Designing a nanobody against a DUF995 domain-containing protein: one change at a time

The surface covered here belongs to a DUF995 domain-containing protein from an Alphaproteobacteria bacterium. It is a patch of neighboring strands with loops at its edge, and it mixes greasy, polar and charged side chains. The binder is a nanobody, a single antibody domain that meets its target mainly through three loops, CDR1, CDR2 and CDR3.

Every structure and every outcome below was computed, not measured: a model judged predicted complexes, and whether any of these designs really binds is unknown.

Target sequence: MRLDIGGMTLALALCTAAPGASAQGVLKLAQAASPSESATAQRLVGVAAWNTLVGNSLTGKEDGETLVEYYAPDGTAKSMLGNEISTGKWALVGETICFQYSDQNEMECYKLEVMGNTVTFTDQKGTGTRYEILKGNPKGL
Starting nanobody sequence: EVQLVESGGGVVQPGGSLRLSCVASRIISDLPFMAWYRQTPGNQRDWLATIASNGSTKYADSVKGRFTVSRDNAKNTVYLQMNSLRPEDTALYYCRDLVNNYWGQGTLVTVSS

In silico complex, binder last:
């Protein structure tokens, strides 16, 4: 039903690993580059970001209730907020993703950024909201 | 499969108006999103406007206030009303079914004195 959740507060901050180790050695082994590679290689925007969500879901919190949304490949979107389920449709429009839910009369369009397992939907006013990506359709929507 | 046929293009002076039509081969009330694009030679197609099955609309900044998209489900048609036309609006204009990714053949709009 809704993709526009005000406020910034869904805290999925997992990225505090410090690469720190300046060490010492001349050793090639350590190029401890391995550990940090996956943290920095996952930024996707636009269509590429949306393609990671098709067939998958997102989750977050709104006013203390869990939000889960599922995006089917056929252009269907299902939203569950608490116990309320709504059905809508999605389509790519340029570099944005647009939604129309049956209980809302306005089309809402967002720019997307995916970093790791987190997606940010940014509305036309520039307000971003973060969600966690869930594989598949865990709520059976 | 949906077939889309655009019409209404032509030659018009700067400041003039044109109304484009896009007739679909199936009932458009079943098509959740319809859109208009345009293309100049050597460039990609640029999105202009989208209209959802319930009538809600979104526009590219370059055409806001000048272009209006509408739909008439009874006539199975989507329209693009273009006002205050400028020479840079000269292009081939396409209608598109966004969900199923079908395009029309295009209709040419030329804005020149």
């Amino acid at each position: 039903m809704r993709l526009d959740i005000g406020g910034m507060t869904l805290a999925l901050a997992l990225c505090t690993a410090a690469p720190g180790a300046s060490a010492q050695g001349v050793l090639k082994l350590a190029q401890a580059a391995s550990p940090s590679e996956s943290a920095t290689a996952q930024r996707l925007v636009g269509v590429a970001a949306w393609n990671t969500l098709v067939g998958n879901s997102l989750t977050g919190k709104e006013d203390g209730e869990t939000l889960v949304e599922y995006y089917a490949p056929d252009g269907t979107a299902k939203s569950m907020l608490g116990n309320e389920i709504s059905t809508g449709k999605w389509a790519l429009v340029g570099e944005t993703i647009c939604f129309q839910y049956s209980d809302q009369n306005e089309m809402e369009c967002y720019k997307l950024e995916v970093m790791g397992n987190t997606v940010t939907f940014t509305d036309q006013k520039g307000t971003g909201t973060r969600y966690e990506i869930l594989k598949g359709n865990p709520k059976g929507l | 499969e949906v077939q889309l046929v655009e019409s209404g293009g032509g030659v018009v002076q700067p400041g003039g108006s044109l109304r484009l039509s896009c007739v679909a081969s199936r009932i458009i009330s079943d098509l959740p999103f319809m859109a208009w694009y345009r293309q100049t030679p050597g460039n990609q197609r640029d999105w202009l406007a989208t209209i959802a099955s319930n009538g809600s609309t979104k526009y590219a900044d370059s055409v806001k206030g000048r272009f209006t998209v509408s739909r008439d489900n009874a006539k199975n048609t989507v329209y693009l009303q273009m006002n205050s036309l400028r020479p840079e609006d000269t292009a081939l204009y396409y209608c598109r079914d966004l969900v199923n990714n079908y395009w029309g053949q295009g209709t040419l709009v030329t804005v020149s004195s």

Residues are numbered sequentially along each chain, not by an antibody scheme. On the target, strand residues K89, W90, A91, L92, V93, T96, C98, F99, Q100 and C109 form most of the patch, with G94, N105, E106, M107 and Q124 in loops. The starting nanobody had no reliable predicted placement on the target, so its contacts could not be read. Each mutant below carried one change to the best design so far, and a change was kept only if the mutant was predicted to do better.

1. The first mutant changed T50->S in the binder's CDR2. It was expected to be a weaker binder, so T50 stayed. Serine keeps threonine's hydroxyl but loses a methyl group. Neither version was placed reliably on the target, so the contacts cannot explain the result.

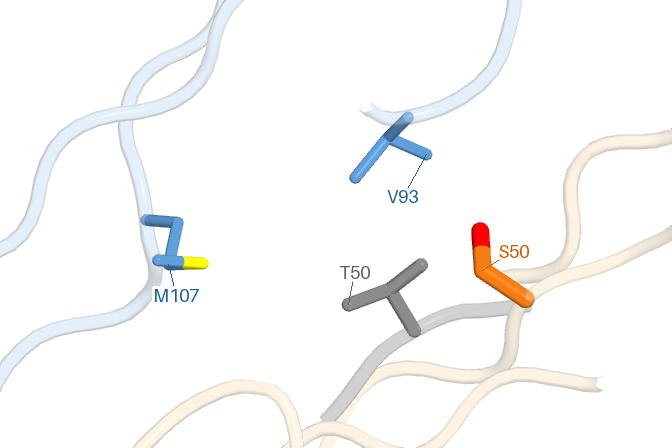
Close-up of T50->S in the binder, with target residues V93 and M107. Dashes in these pictures mark polar contacts in a single prediction; the text follows the consensus of the predictions, so the two can differ.

2. At the same CDR2 position, the next mutant carried T50->L. This change was predicted to stabilize the complex and was carried forward. The unplaced T50 gave way to an L50 that lay against the target's V93, C98 and M107. Leucine is larger and greasier than threonine, which probably suits these mostly nonpolar neighbors.

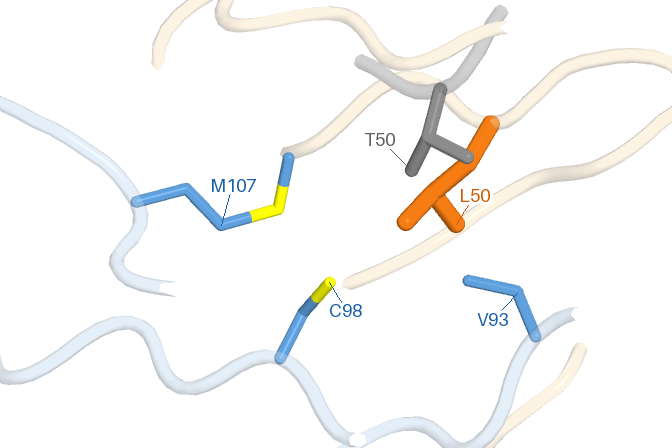
Close-up of T50->L in the binder, with target residues V93, C98 and M107.

3. Two positions along in CDR2, the change was A52->N. Predicted binding was reduced, and A52 was retained. The alanine had made only light contact with the target's Q100 and M107, whereas N52 formed a hydrogen bond to Q100. The new bond evidently did not pay for itself in the model; asparagine's greater size and polarity may have carried a cost, though the contacts do not show one.

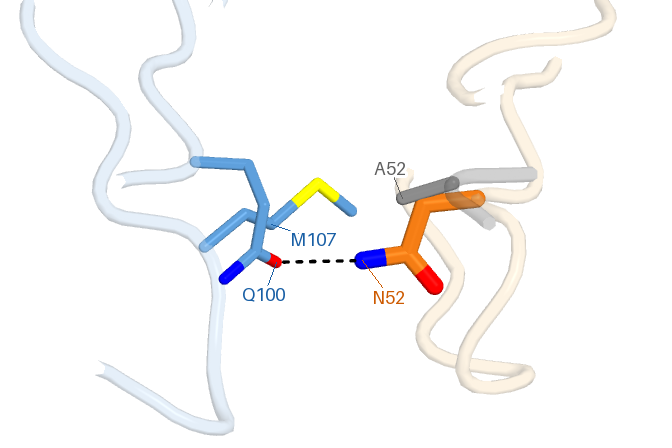
Close-up of A52->N in the binder, with target residues Q100 and M107.

4. The following mutant had N54->G, again in CDR2. It was expected to be a stronger binder and became the best design so far. N54 had hydrogen-bonded to the target's Q100 and to the backbone of N105; G54 only grazed both residues. Meanwhile the binder's S56 gained a hydrogen bond to the backbone of M107. Glycine's small size may have let the loop settle differently, but the contacts alone do not settle why the exchange was favorable.

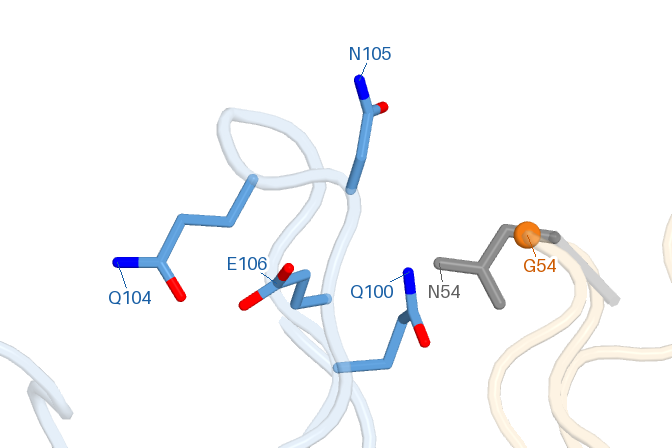
Close-up of N54->G in the binder, with target residues Q100, Q104, N105 and E106.

5. With leucine now at position 50, this mutant tested L50->R. The change was predicted to destabilize the complex severely, and L50 was kept. The leucine's contacts with V93, C98 and M107 could no longer be relied on, because the mutant had no dependable placement. Arginine's positive charge is a likely problem beside such nonpolar neighbors.

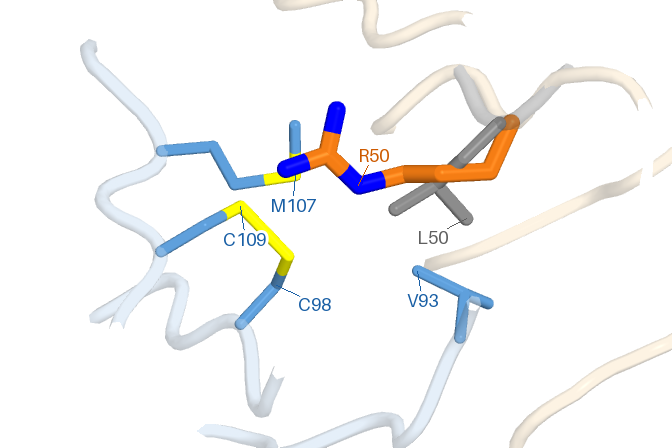
Close-up of L50->R in the binder, the mutant laid onto the earlier design's pose, with target residues V93, C98, M107 and C109.

6. Near the end of CDR2, the change was K58->I. Predicted binding was improved, and I58 was carried forward. K58 had rested on the target's T96 and C109; I58 kept C109, gave up T96, and added C98 and M107. Exchanging a charged side chain for a greasy one probably suited this region better.

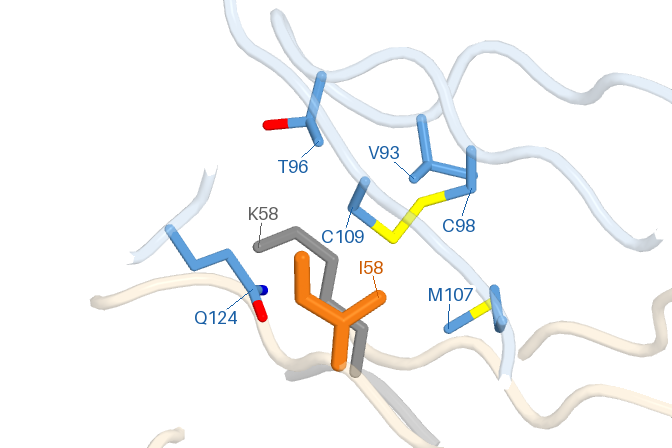
Close-up of K58->I in the binder, with target residues V93, T96, C98, M107, C109 and Q124.

7. Position 50 was revisited with L50->Y. The mutant was expected to be a far weaker binder, so the leucine remained. L50 had been packed against V93, C98 and M107, but with Y50 the model found no placement it could trust. Tyrosine is bulkier than leucine and carries a polar hydroxyl, either of which could be poorly tolerated here.

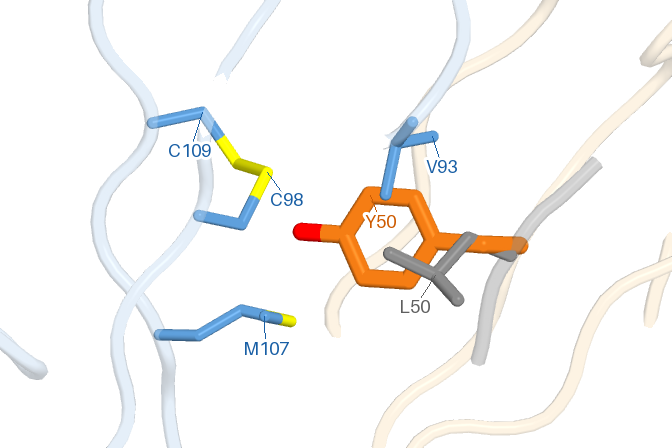
Close-up of L50->Y in the binder, with target residues V93, C98, M107 and C109.

8. Attention moved to CDR1 with F33->G. Predicted binding was reduced drastically, and F33 was restored. This phenylalanine had touched a wide stretch of the target: K89, W90, A91, C98, F99, Q100 and M107. Glycine has no side chain to cover that area, which probably explains why no reliable placement survived.

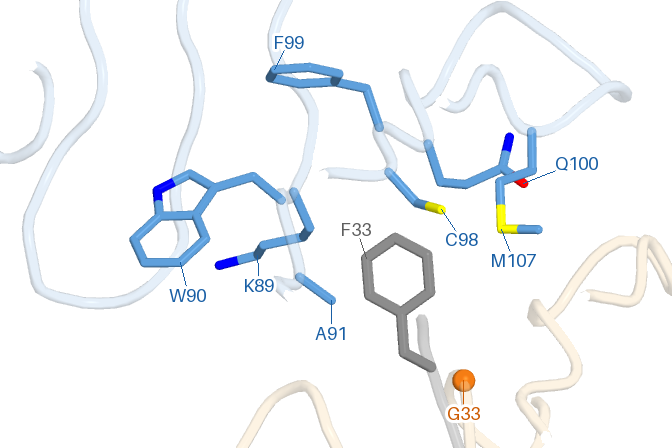
Close-up of F33->G in the binder, the mutant laid onto the earlier design's pose, with target residues K89, W90, A91, C98, F99, Q100 and M107.

9. Back in CDR2, the mutant had A52->L. It was predicted to destabilize the complex by a large margin, and the alanine was kept. A52 had been nestled against the target's M107; the leucine version lost any dependable placement. Since leucine is also nonpolar, its extra bulk is the likelier fault.

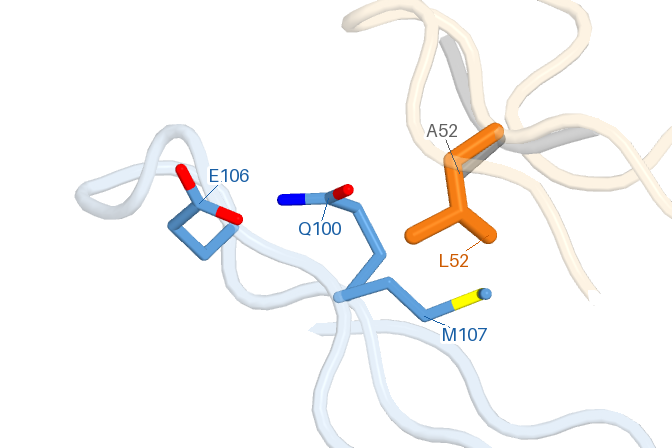
Close-up of A52->L in the binder, the mutant laid onto the earlier design's pose, with target residues Q100, E106 and M107.

10. A milder replacement in CDR1 followed, F33->L. Even so, the mutant was expected to be a much weaker binder, and F33 stayed. The phenylalanine's broad contact, running from K89 through M107, had no trustworthy counterpart in the new model. Leucine is greasy but smaller and not aromatic, so it probably cannot fill the same space.

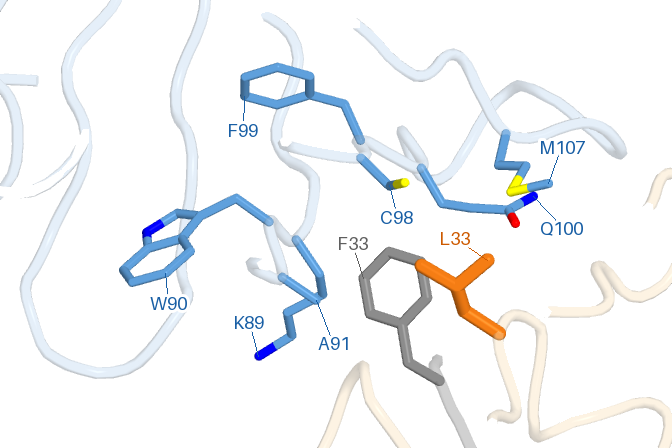
Close-up of F33->L in the binder, with target residues K89, W90, A91, C98, F99, Q100 and M107.

11. The change L50->T put the original threonine back into the improved design. Predicted binding was sharply reduced, and L50 was retained. T50 held no steady contact with the target, in place of the leucine's grip on V93, C98 and M107, and the binder's L98 in CDR3 also let go of V93. Threonine is probably too small and too polar to replace leucine here.

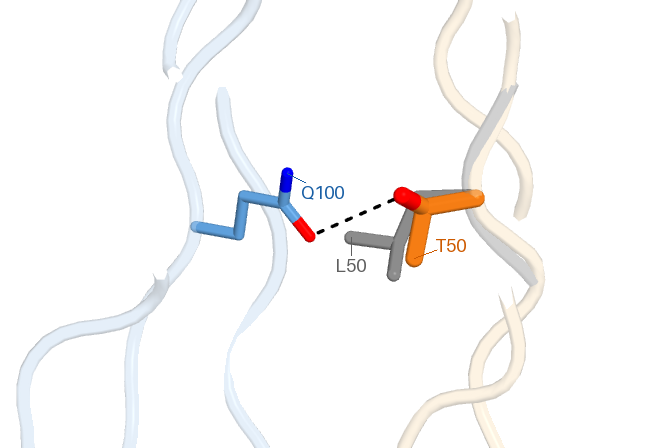
Close-up of L50->T in the binder, the old binder laid onto the new pose, with target residue Q100.

12. In T57->S, also in CDR2, a methyl group was removed. Predicted binding was essentially unchanged, so the best design so far kept T57. Both residues only brushed the target's M107, which fits the small effect. Elsewhere L98 lost contact with A91 and V99 with K89, apparently at little cost.

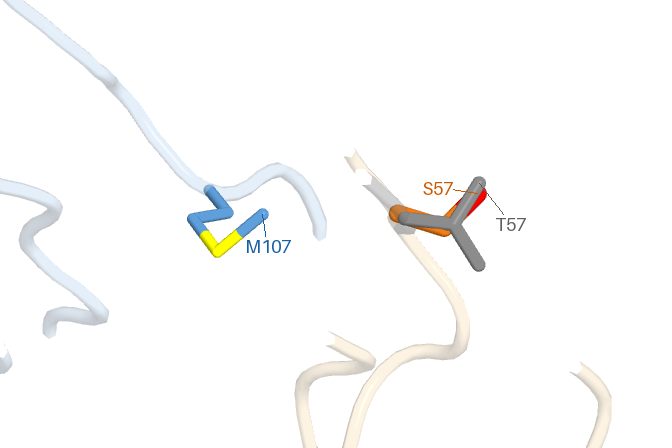
Close-up of T57->S in the binder, with target residue M107.

13. F33->W offered a larger aromatic ring in CDR1. The complex was predicted to be greatly destabilized, and F33 remained. Its contacts with K89, W90, A91, C98, F99, Q100 and M107 gave way to a model without a reliable placement. Tryptophan is aromatic too, so its larger size is the simplest suspect.

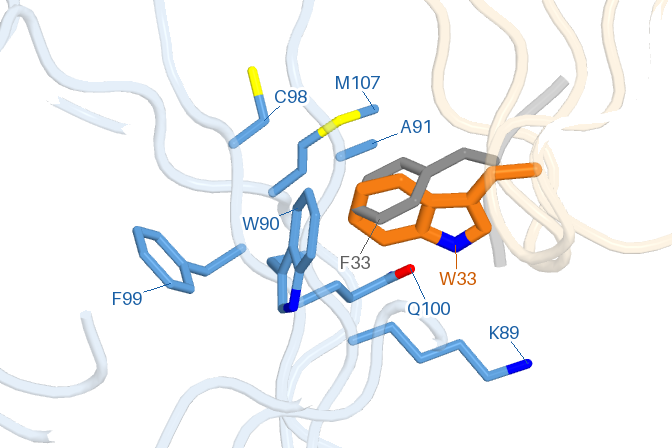
Close-up of F33->W in the binder, with target residues K89, W90, A91, C98, F99, Q100 and M107.

14. L50->E brought a negative charge to position 50. This mutant was expected to be a far weaker binder, and the leucine was kept. Again the contacts with V93, C98 and M107 were replaced by no dependable placement. A charged group is probably costly beside those largely nonpolar side chains, whichever its sign.

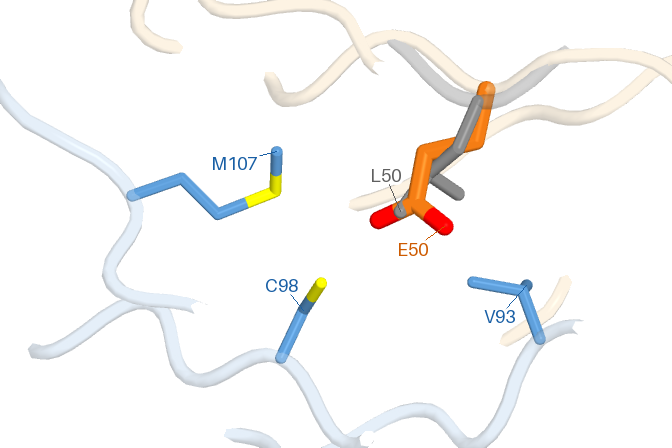
Close-up of L50->E in the binder, the mutant laid onto the earlier design's pose, with target residues V93, C98 and M107.

15. In CDR1, the change was P32->D. Predicted binding stayed about the same, and P32 was kept. Proline and aspartate both lay against the target's K89, while the binder's V99 lost its own contact with that lysine. Opposite charges might be expected to help, but the model showed no salt bridge from D32.

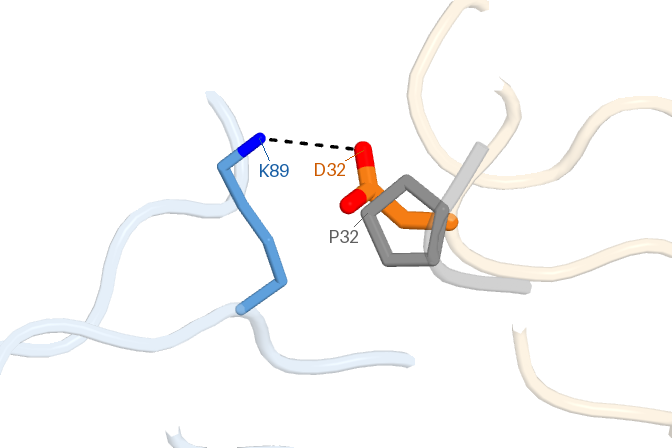
Close-up of P32->D in the binder, with target residue K89.

16. The CDR3 change V99->Y exchanged a small greasy side chain for a large aromatic one. It made no clear difference to predicted binding, so V99 stayed. Y99 kept the contact with K89 and added G75, but the binder's F33 lost its contact with F99. The gain and the loss may have offset each other.

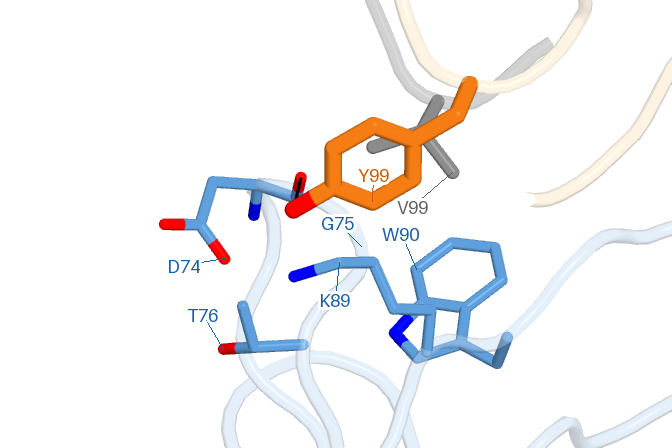
Close-up of V99->Y in the binder, with target residues D74, G75, T76, K89 and W90.

17. Next came S53->I in CDR2. The change was predicted to stabilize the complex, and it was carried forward. S53 had only skimmed the target's Q100, whereas I53 packed firmly against it. The larger isoleucine probably covers more of that glutamine, whose carbon chain can accept greasy contact.

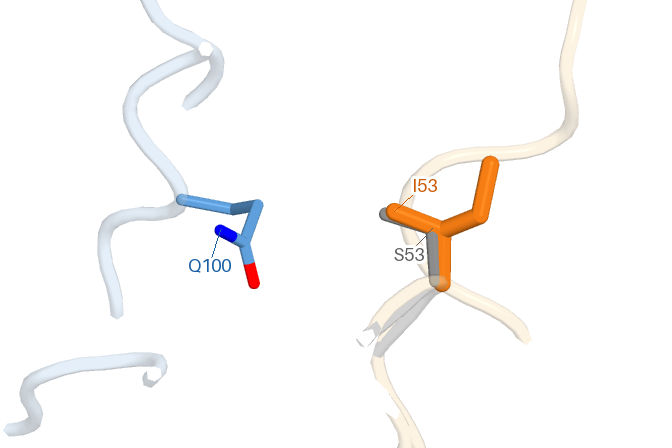
Close-up of S53->I in the binder, with target residue Q100.

18. Position 32 was tried again, this time with P32->T. The mutant was expected to be a stronger binder and replaced the best design so far. T32 kept the proline's contact with K89 and added Q100. In addition, the binder's D30 formed a salt bridge with K89, while I58 lost its contact with C98. The new charge pairing is a plausible source of the gain, but the added Q100 contact cannot be separated from it.

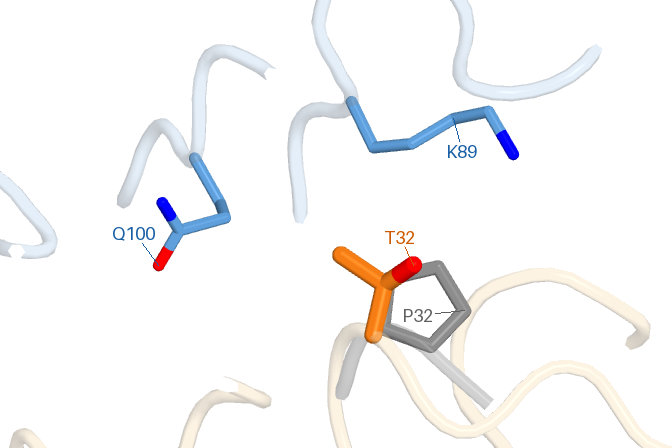
Close-up of P32->T in the binder, with target residues K89 and Q100.

The best design overall was this last mutant, which carries P32->T, T50->L, S53->I, N54->G and K58->I. It was predicted to bind far better than the starting nanobody, and its placement on the target was now a confident one.

Final nanobody sequence: EVQLVESGGGVVQPGGSLRLSCVASRIISDLTFMAWYRQTPGNQRDWLALIAIGGSTIYADSVKGRFTVSRDNAKNTVYLQMNSLRPEDTALYYCRDLVNNYWGQGTLVTVSS

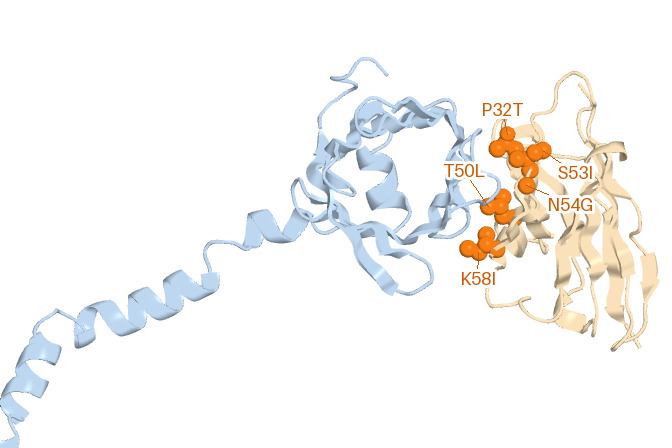
The whole final complex, with the target in pale blue, the binder in pale orange, and side chains that differ from the start shown as orange spheres.

What this target wants from a binder, as far as the predictions go, is a greasy center with well-judged polar contacts around it. F33 is the broadest contact, and phenylalanine was favored over glycine, leucine and tryptophan: the site seems to want an aromatic ring of just that size. At position 50, beside V93, C98 and M107, the predictions favor leucine; avoid charge, the small polar threonine, and the bulkier tyrosine.

Position 52, against M107, should stay small and nonpolar, since both asparagine and leucine were predicted to do worse than alanine. Isoleucine was favored over serine at 53, facing Q100, and over lysine at 58, near M107 and C109. Glycine was favored over asparagine at 54, even though hydrogen bonds were lost, so an added polar contact is not automatically a gain.

At the edge, K89 appears to welcome a negative partner, and D30 supplies one in the final model. D30 itself was never varied, however, and aspartate at 32 brought no clear benefit; threonine was the favored choice there. S56 adds a hydrogen bond to the backbone of M107, while W47 meets V93 and L98 meets A91, all three likewise untested by substitution. Positions 57 and 99 tolerated the single change tried at each, so they look like poorer places to seek large predicted gains.